# Nanobody mutations against a DUF465 domain-containing protein

The starting design is a 125-residue nanobody that sits against a largely helical DUF465 domain-containing protein from Bacteroidales. All structures and statements about binding here come from computation, not experiment.

Target sequence: MKPFELRLAELHSRNSNHLRNLRAFAADADRIAAISREERQLIHEQIEHMSRLDAVLEQRMKLHNIPV

Starting nanobody: QVQLVESGGGSVQAGGSLRLSCAASGKTSSVGVMGWFRQAPGKEREGVAALIILDGRTYYADSVKGRFTVSLDNAKNTVYLQMNSLKPEDTALYYCAAQKIATPDNEYDDDLTYWGQGTQVTVSA

In silico complex, binder last:
Amino acid sequence: MKPFELRLAELHSRNSNHLRNLRAFAADADRIAAISREERQLIHEQIEHMSRLDAVLEQRMKLHNIPV
Amino acid sequence: QVQLVESGGGSVQAGGSLRLSCAASGKTSSVGVMGWFRQAPGKEREGVAALIILDGRTYYADSVKGRFTVSLDNAKNTVYLQMNSLKPEDTALYYCAAQKIATPDNEYDDDLTYWGQGTQVTVSA
């Protein structure tokens, strides 16, 4: 293992944690009801982009033989 | 600045055990990874075991899986390496390492890692 490989693993852990938290917010009916329809749409778009980023980070980890 | 102090190295017969400790002090809130690297004479330094502070995920070199365990005492900012079933091939200078939390723009920066001075582990056949 090289230092940069461990930093990549930490970056993935941190970004995955943010994505999990945002998905939990979007699944909370009371919290979603308290914001505008436009904000809800933007949050769903944000989740879509963060999900794609998470997949790219996993691919980078696989390239370096780092367990996901 | 982060300061790292290793202890627990020494000499042991093959099949034996040692426990390494590394106490971190200073700006430890900026650290995202703690772990252990080793360097044998004539070889490159290699990562042995590491722990992600955020979620406790651990990573091991294939050569040590099942024999070594990395753990963290968060209250003491101290990382441990329990080394069991030691082999002569484990003989090396062992370094504690602490890595700053990375961002996508700096993950290749080599000034993100703090190193200890190293502690010698010698395993006799």

Residues are numbered sequentially along each chain, without an antibody numbering scheme. The nanobody mainly grips the target's N-terminal helix. Binder V33, F37, A50 and Y59 gather around target L6, and Y59 also reaches the target's C-terminal tail. CDR3 runs past target P3, F4 and R7, with binder E107 forming a salt bridge to target R60. Every mutation below is in the binder.

## Round 1: Q99W and D109Y

In CDR3, Q99 lies against target P3 and R7 and hydrogen-bonds to both, while D109 only grazes R7. With two aromatics in their place, predicted affinity decreases. The model finds no reliable pose. Tryptophan may be too bulky here, but D109Y could also be responsible.

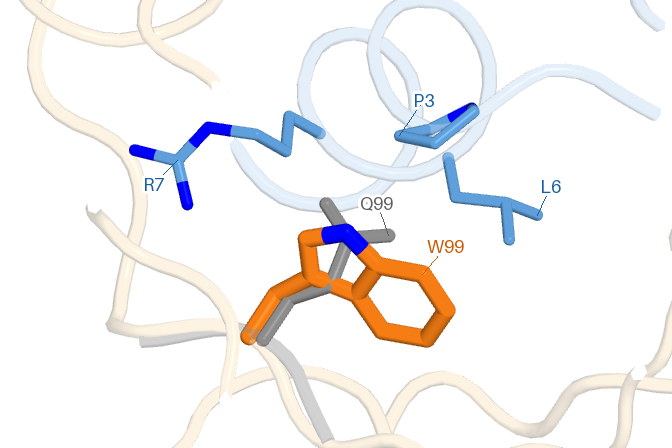
Q99W near target P3, L6 and R7, with the old side chain gray, the new one orange and target residues blue. Only one of the repeated predictions is pictured each time, with dashes for its possible hydrogen bonds; the text counts only contacts that most of the models share.

## Round 2: Q99E and I101N

Q99 becomes acidic, and CDR3's I101, which rests on target R14, becomes polar. Predicted binding is essentially unchanged, and neither mutation is kept. E99 forms a salt bridge with R7 but loses the hydrogen bond to P3, while N101 only brushes target E10 and R14. Gains and losses may cancel.

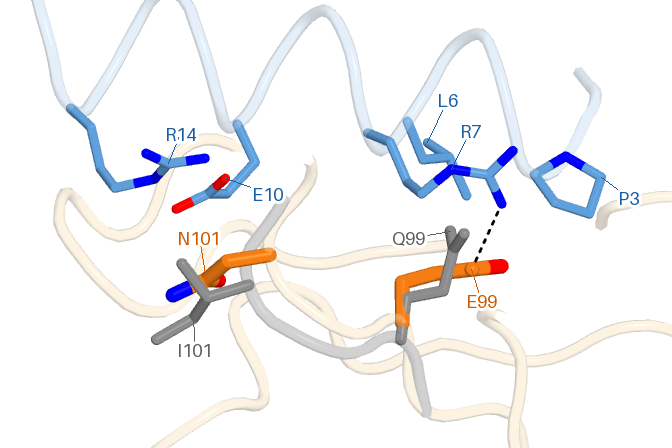
Q99E and I101N with target P3, L6, R7, E10 and R14.

## Round 3: Q99L and T113V

Leucine replaces Q99 beside target P3 and R7, and valine replaces CDR3's T113, which skims the same residues. Predicted affinity increases, making this the best design so far and the base for further mutations.

L99 gives up the glutamine's hydrogen bonds but adds contact with target L6, and V113 settles against P3. Nonpolar side chains probably suit this proline and leucine surface, though the two contributions cannot be separated.

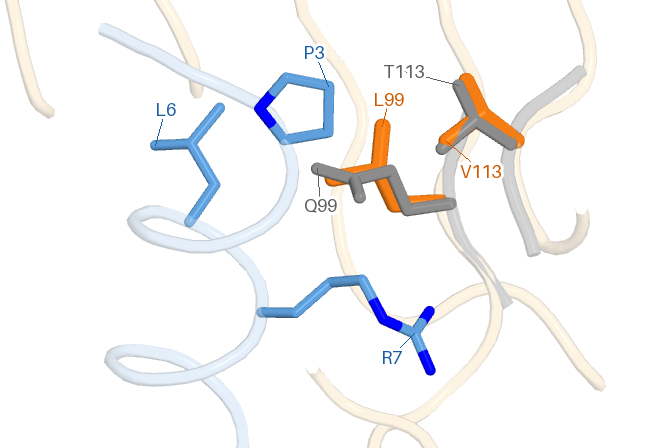
Q99L and T113V with target P3, L6 and R7.

## Round 4: G32S and L99I

G32 in CDR1 lightly touches target E10, and L99 covers P3, L6 and R7. The variant is less likely to bind, by the model, and is dropped. I99 keeps the same partners and S32 meets E10, but binder K100 and A102 lose backbone hydrogen bonds to the target. Either mutation may shift CDR3.

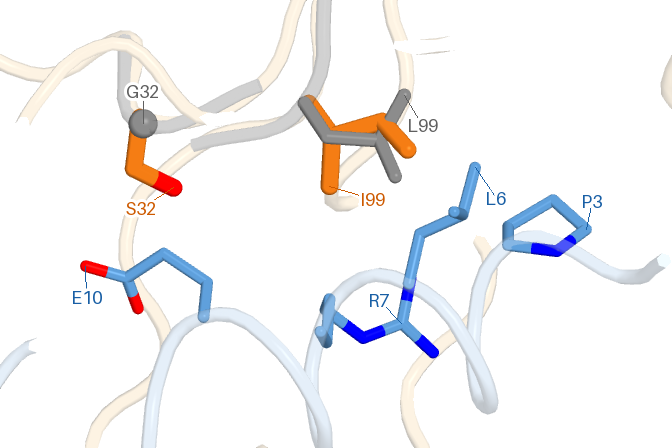
L99I and G32S with target P3, L6, R7 and E10.

## Round 5: Y108L

Y108 in CDR3 leans on target F4. Leucine leaves predicted binding about the same and is not adopted. It still meets F4, suggesting that this contact needs no aromatic ring.

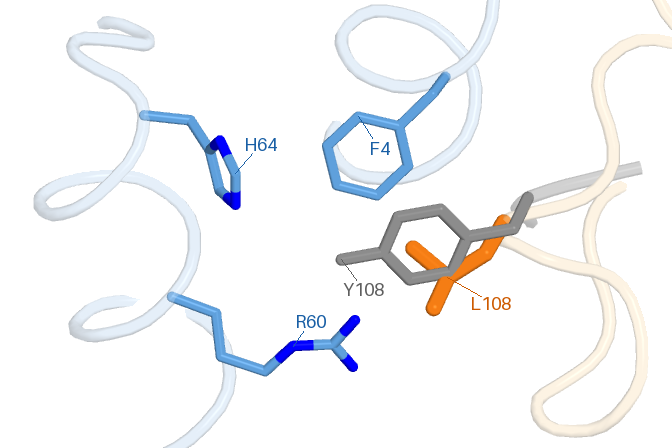
Y108L with target F4, R60 and H64.

## Round 6: I52V

I52 in CDR2 contacts target A9 and E10. Shortening it makes no clear difference to predicted affinity, so isoleucine stays. Valine retains E10 but loses A9, a contact that seems dispensable.

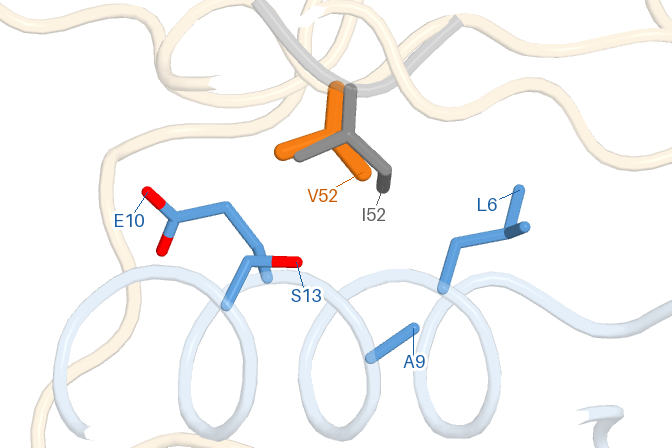
I52V with target L6, A9, E10 and S13.

## Round 7: E107W and Y108T

Both original residues touch target F4, and E107 also pairs with R60. Predicted binding holds roughly level, and the pair is set aside. W107 only grazes target L11, and T108 has no lasting contact. The salt bridge and these F4 contacts therefore appear inessential.

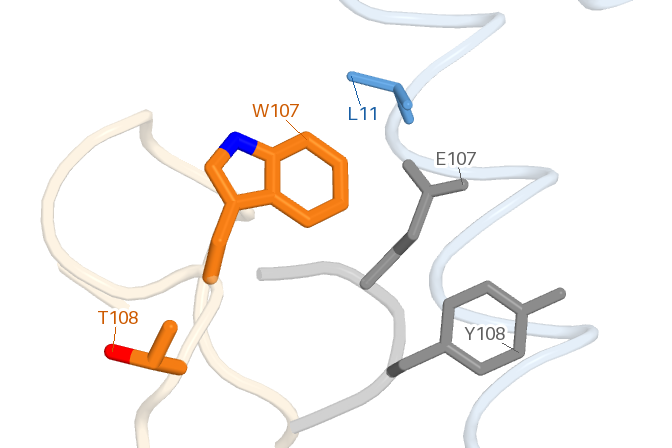
E107W and Y108T near target L11, with the old binder laid onto the new pose.

## Round 8: V33E and D55E

V33 in CDR1 sits against target L6 and E10, and D55 in CDR2 hydrogen-bonds to S13. This variant is predicted to bind far worse and is discarded. Its placement is uncertain. A carboxylate beside nonpolar L6 and acidic E10 is plausibly unfavorable, although D55E may contribute.

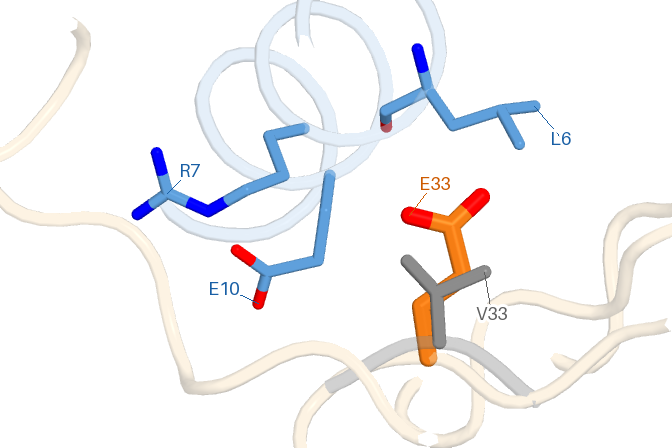
V33E with target L6, R7 and E10.

## Round 9: V33H and P104Q

Histidine replaces V33 beside target L6 and E10, and glutamine replaces CDR3's P104, which touches L11. Predicted affinity decreases sharply, so both are rejected. No dependable pose emerges. The ring may crowd the valine's site, or losing proline may loosen the loop.

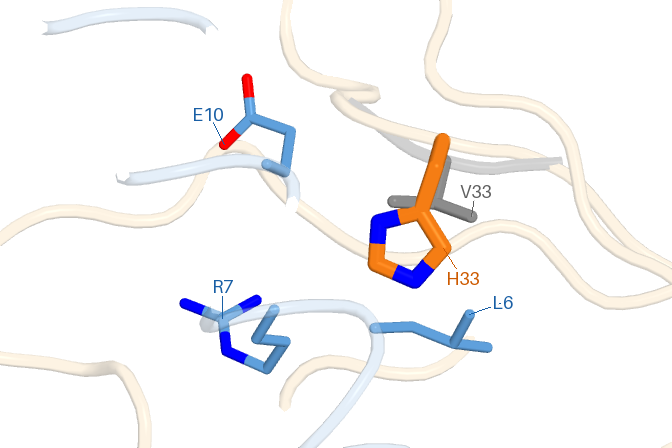
V33H with target L6, R7 and E10.

## Round 10: Y59N

Y59 in CDR2 spans target L6, A9, I66 and P67 and hydrogen-bonds to the P67 backbone. With asparagine, predicted binding is reduced, and tyrosine stays. The model cannot settle on a pose. A short amide probably cannot bridge the helix and tail as the ring does.

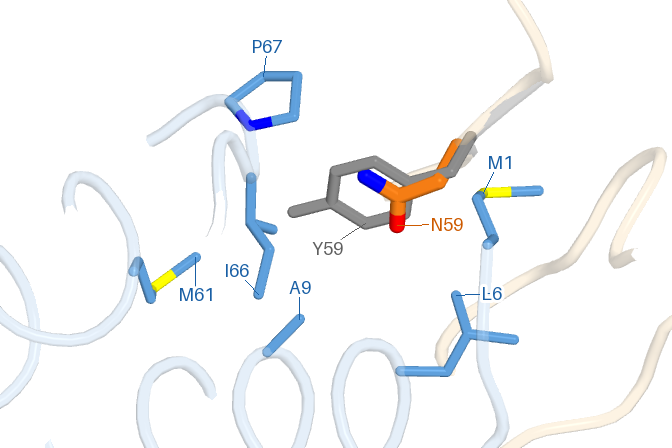
Y59N with target M1, L6, A9, M61, I66 and P67.

## Round 11: L54G

L54 in CDR2 lies against target R14 and N17. The glycine variant is predicted to bind worse and is not kept. G54 makes no persistent contact, so the loss likely reflects missing side-chain packing, perhaps along with a more flexible loop.

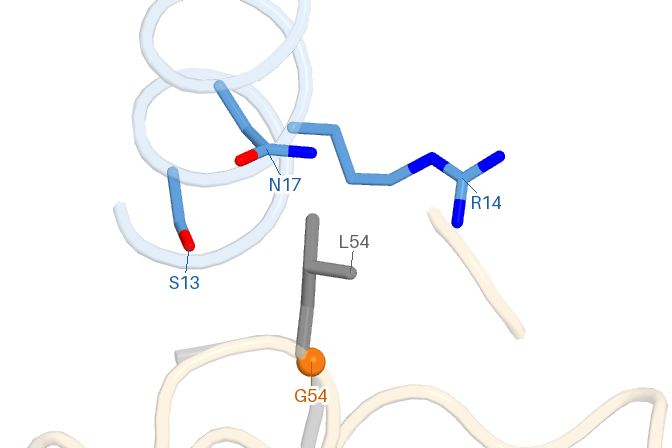
L54G with target S13, R14 and N17.

## Round 12: Y108W and L112H

Y108 touches target F4, and CDR3's L112 rests against R7. Predicted affinity stays about level, and neither change is retained. H112 still meets R7, while W108 has no regular partner, again suggesting that position 108 contributes little.

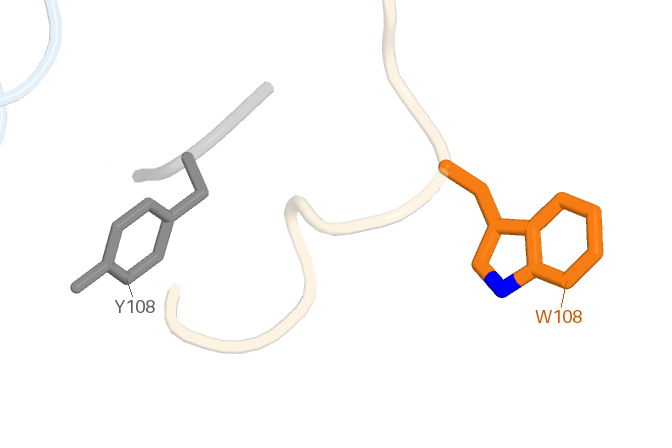
Y108W, with the old binder laid onto the new pose and no target residue close enough to draw.

## Round 13: G32W and E107D

G32 lies at the edge of target E10, and E107 reaches F4 and R60. By the model, the variant is much less likely to bind, and it is dropped. There is no trustworthy pose. Since losing the salt bridge was tolerated in round 7, crowding by W32 is a plausible but untested cause.

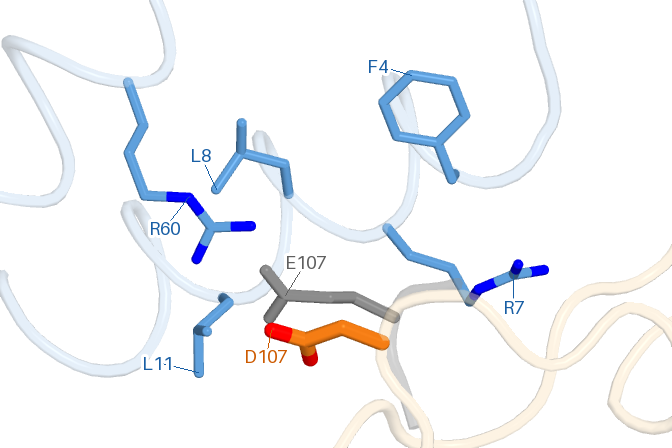
E107D with target F4, R7, L8, L11 and R60.

## Round 14: V33N and Y59K

V33 and Y59 both contact target L6, with Y59 also holding the tail. Predicted binding is greatly reduced, and both original residues remain. The complex has no well-defined arrangement. An amide and a charged side chain probably make poor replacements for the nonpolar cover around L6.

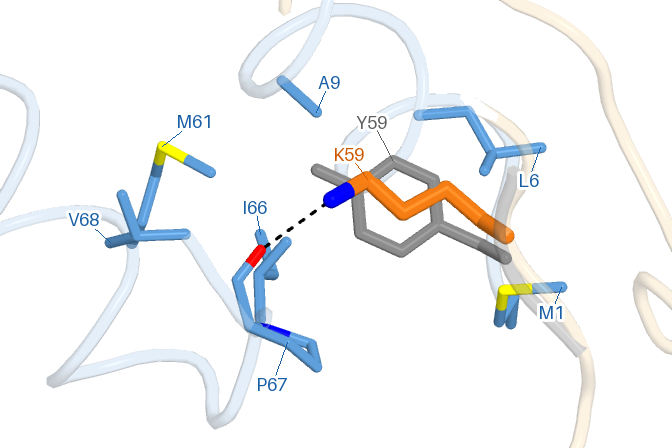
Y59K with target M1, L6, A9, M61, I66, P67 and V68.

## Round 15: V33M and V113M

V33 contacts target L6 and E10, and V113 contacts P3. With methionine at both, predicted affinity decreases, so the valines stay. The pose is unreliable. Methionine is also nonpolar, which suggests that size or shape matters at one or both sites.

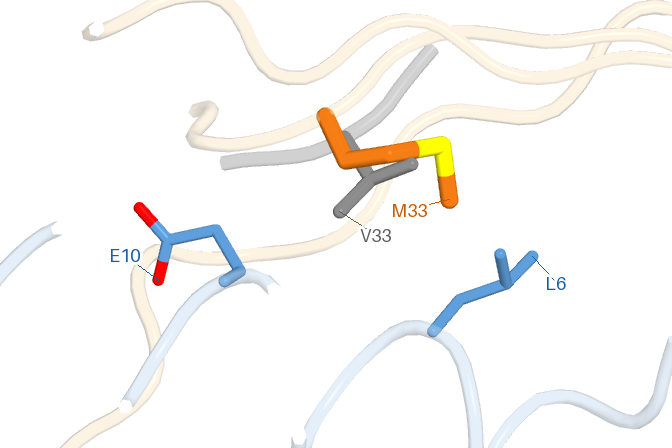
V33M with target L6 and E10.

## Round 16: I52Y and L99E

I52 meets target A9 and E10, while L99 meets P3, L6 and R7. The variant is predicted to bind much worse and is rejected. The model cannot place it with confidence. Glutamate at 99 was tolerated in round 2, though in place of glutamine, so tyrosine's bulk may add to the cost of losing leucine.

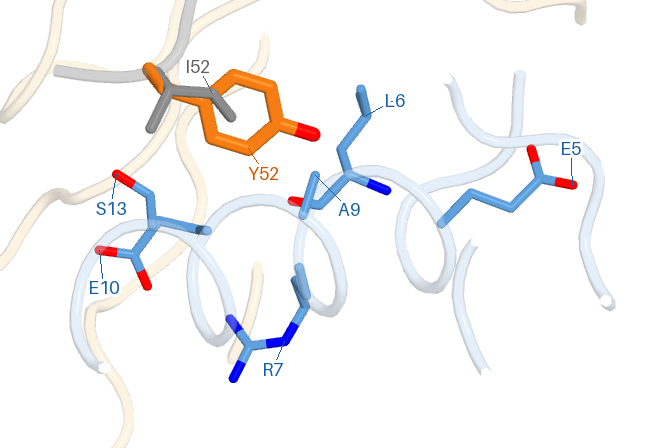
I52Y with target E5, L6, R7, A9, E10 and S13, the variant laid onto the earlier design's pose.

## Round 17: L112W

L112 lies alongside target R7. Tryptophan makes the nanobody less likely to bind, by the model, and is not adopted. No convincing pose results. Histidine was tolerated here, so the larger indole may exceed the available room.

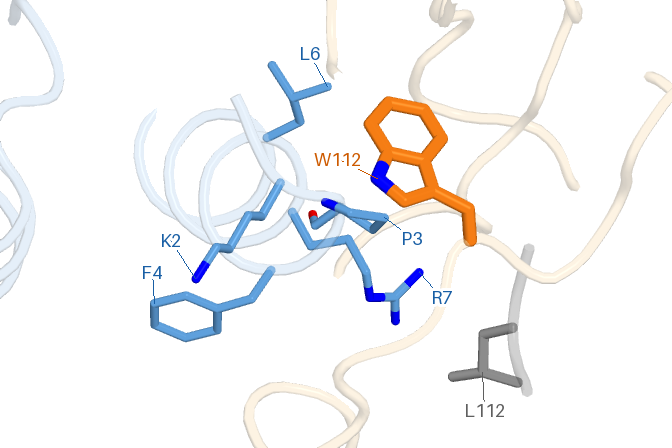
L112W with target K2, P3, F4, L6 and R7, the variant laid onto the earlier design's pose.

## Round 18: E107I

E107 touches target F4 and forms the salt bridge with R60. With isoleucine, predicted affinity increases greatly, and this becomes the best design so far.

I107 nestles against target F4, R7, L8 and L11. Covering this mostly hydrophobic patch apparently outweighs losing the salt bridge. Shape probably matters too, since tryptophan in round 7 hardly engaged the patch.

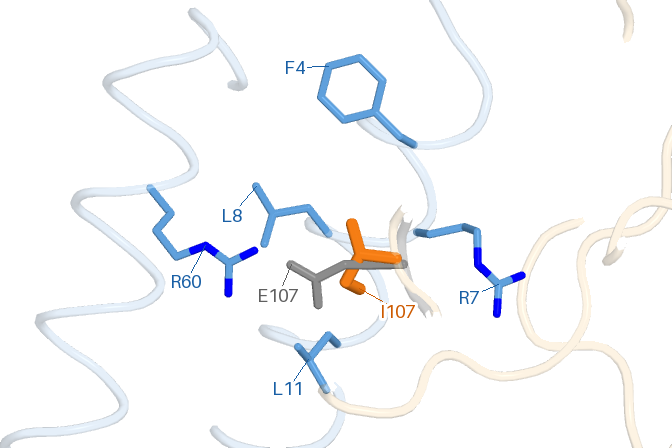
E107I with target F4, R7, L8, L11 and R60.

## Round 19: V31I and K100P

V31 in CDR1 has no consistent target contact, and K100 in CDR3 hydrogen-bonds to target R7 through its backbone. Predicted binding is improved, and both mutations are kept.

Neither new residue touches the target steadily, but the backbones of binder I107 and D109 gain hydrogen bonds to R7. Proline may hold CDR3 in a favorable shape, although V31I could share the credit.

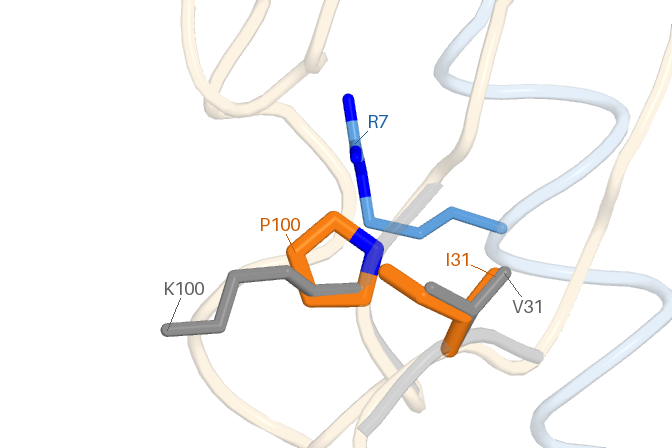
K100P and V31I with target R7.

## The resulting design

The best design overall carries V31I, Q99L, K100P, E107I and T113V. It has a confidently modelled interface and is predicted to bind far better than the start.

Final nanobody: QVQLVESGGGSVQAGGSLRLSCAASGKTSSIGVMGWFRQAPGKEREGVAALIILDGRTYYADSVKGRFTVSLDNAKNTVYLQMNSLKPEDTALYYCAALPIATPDNIYDDDLVYWGQGTQVTVSA

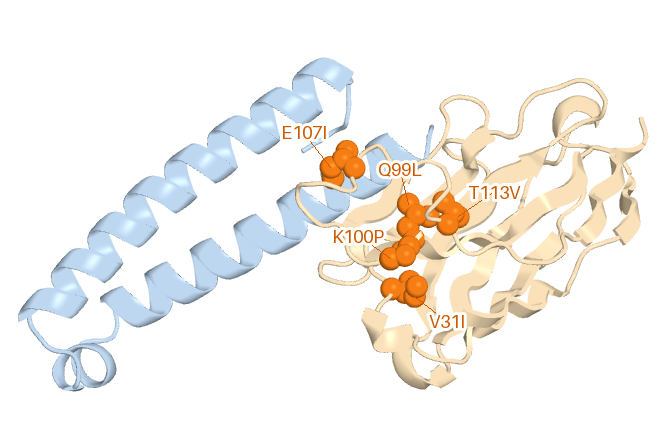
The whole final complex, with the target pale blue, the binder pale orange and side chains that differ from the start as orange spheres.

## What this target wants from a binder

The predictions favor well-fitted nonpolar side chains along the target's N-terminal helix. The clearest case is isoleucine at binder position 107, against target L8 and L11. Leucine at 99 and valine at 113, favored as a pair, cover target P3, with L99 also reaching L6. Target R7 is met by backbone hydrogen bonds from CDR3, while salt bridges to R7 or R60 show no clear predicted advantage.

The predictions also favor keeping binder Y59 between the helix and tail, L54 against target R14 and N17, and a compact valine at 33 beside L6, though V33 was never changed alone. Binder position 108 is tolerant, and 52 accepts valine.

They argue against removing the side chain at 54, replacing Y59 with a short polar residue, or putting tryptophan at 112. Large aromatics at 32, 52 and 99 are also suspect, on the weaker evidence of paired mutations.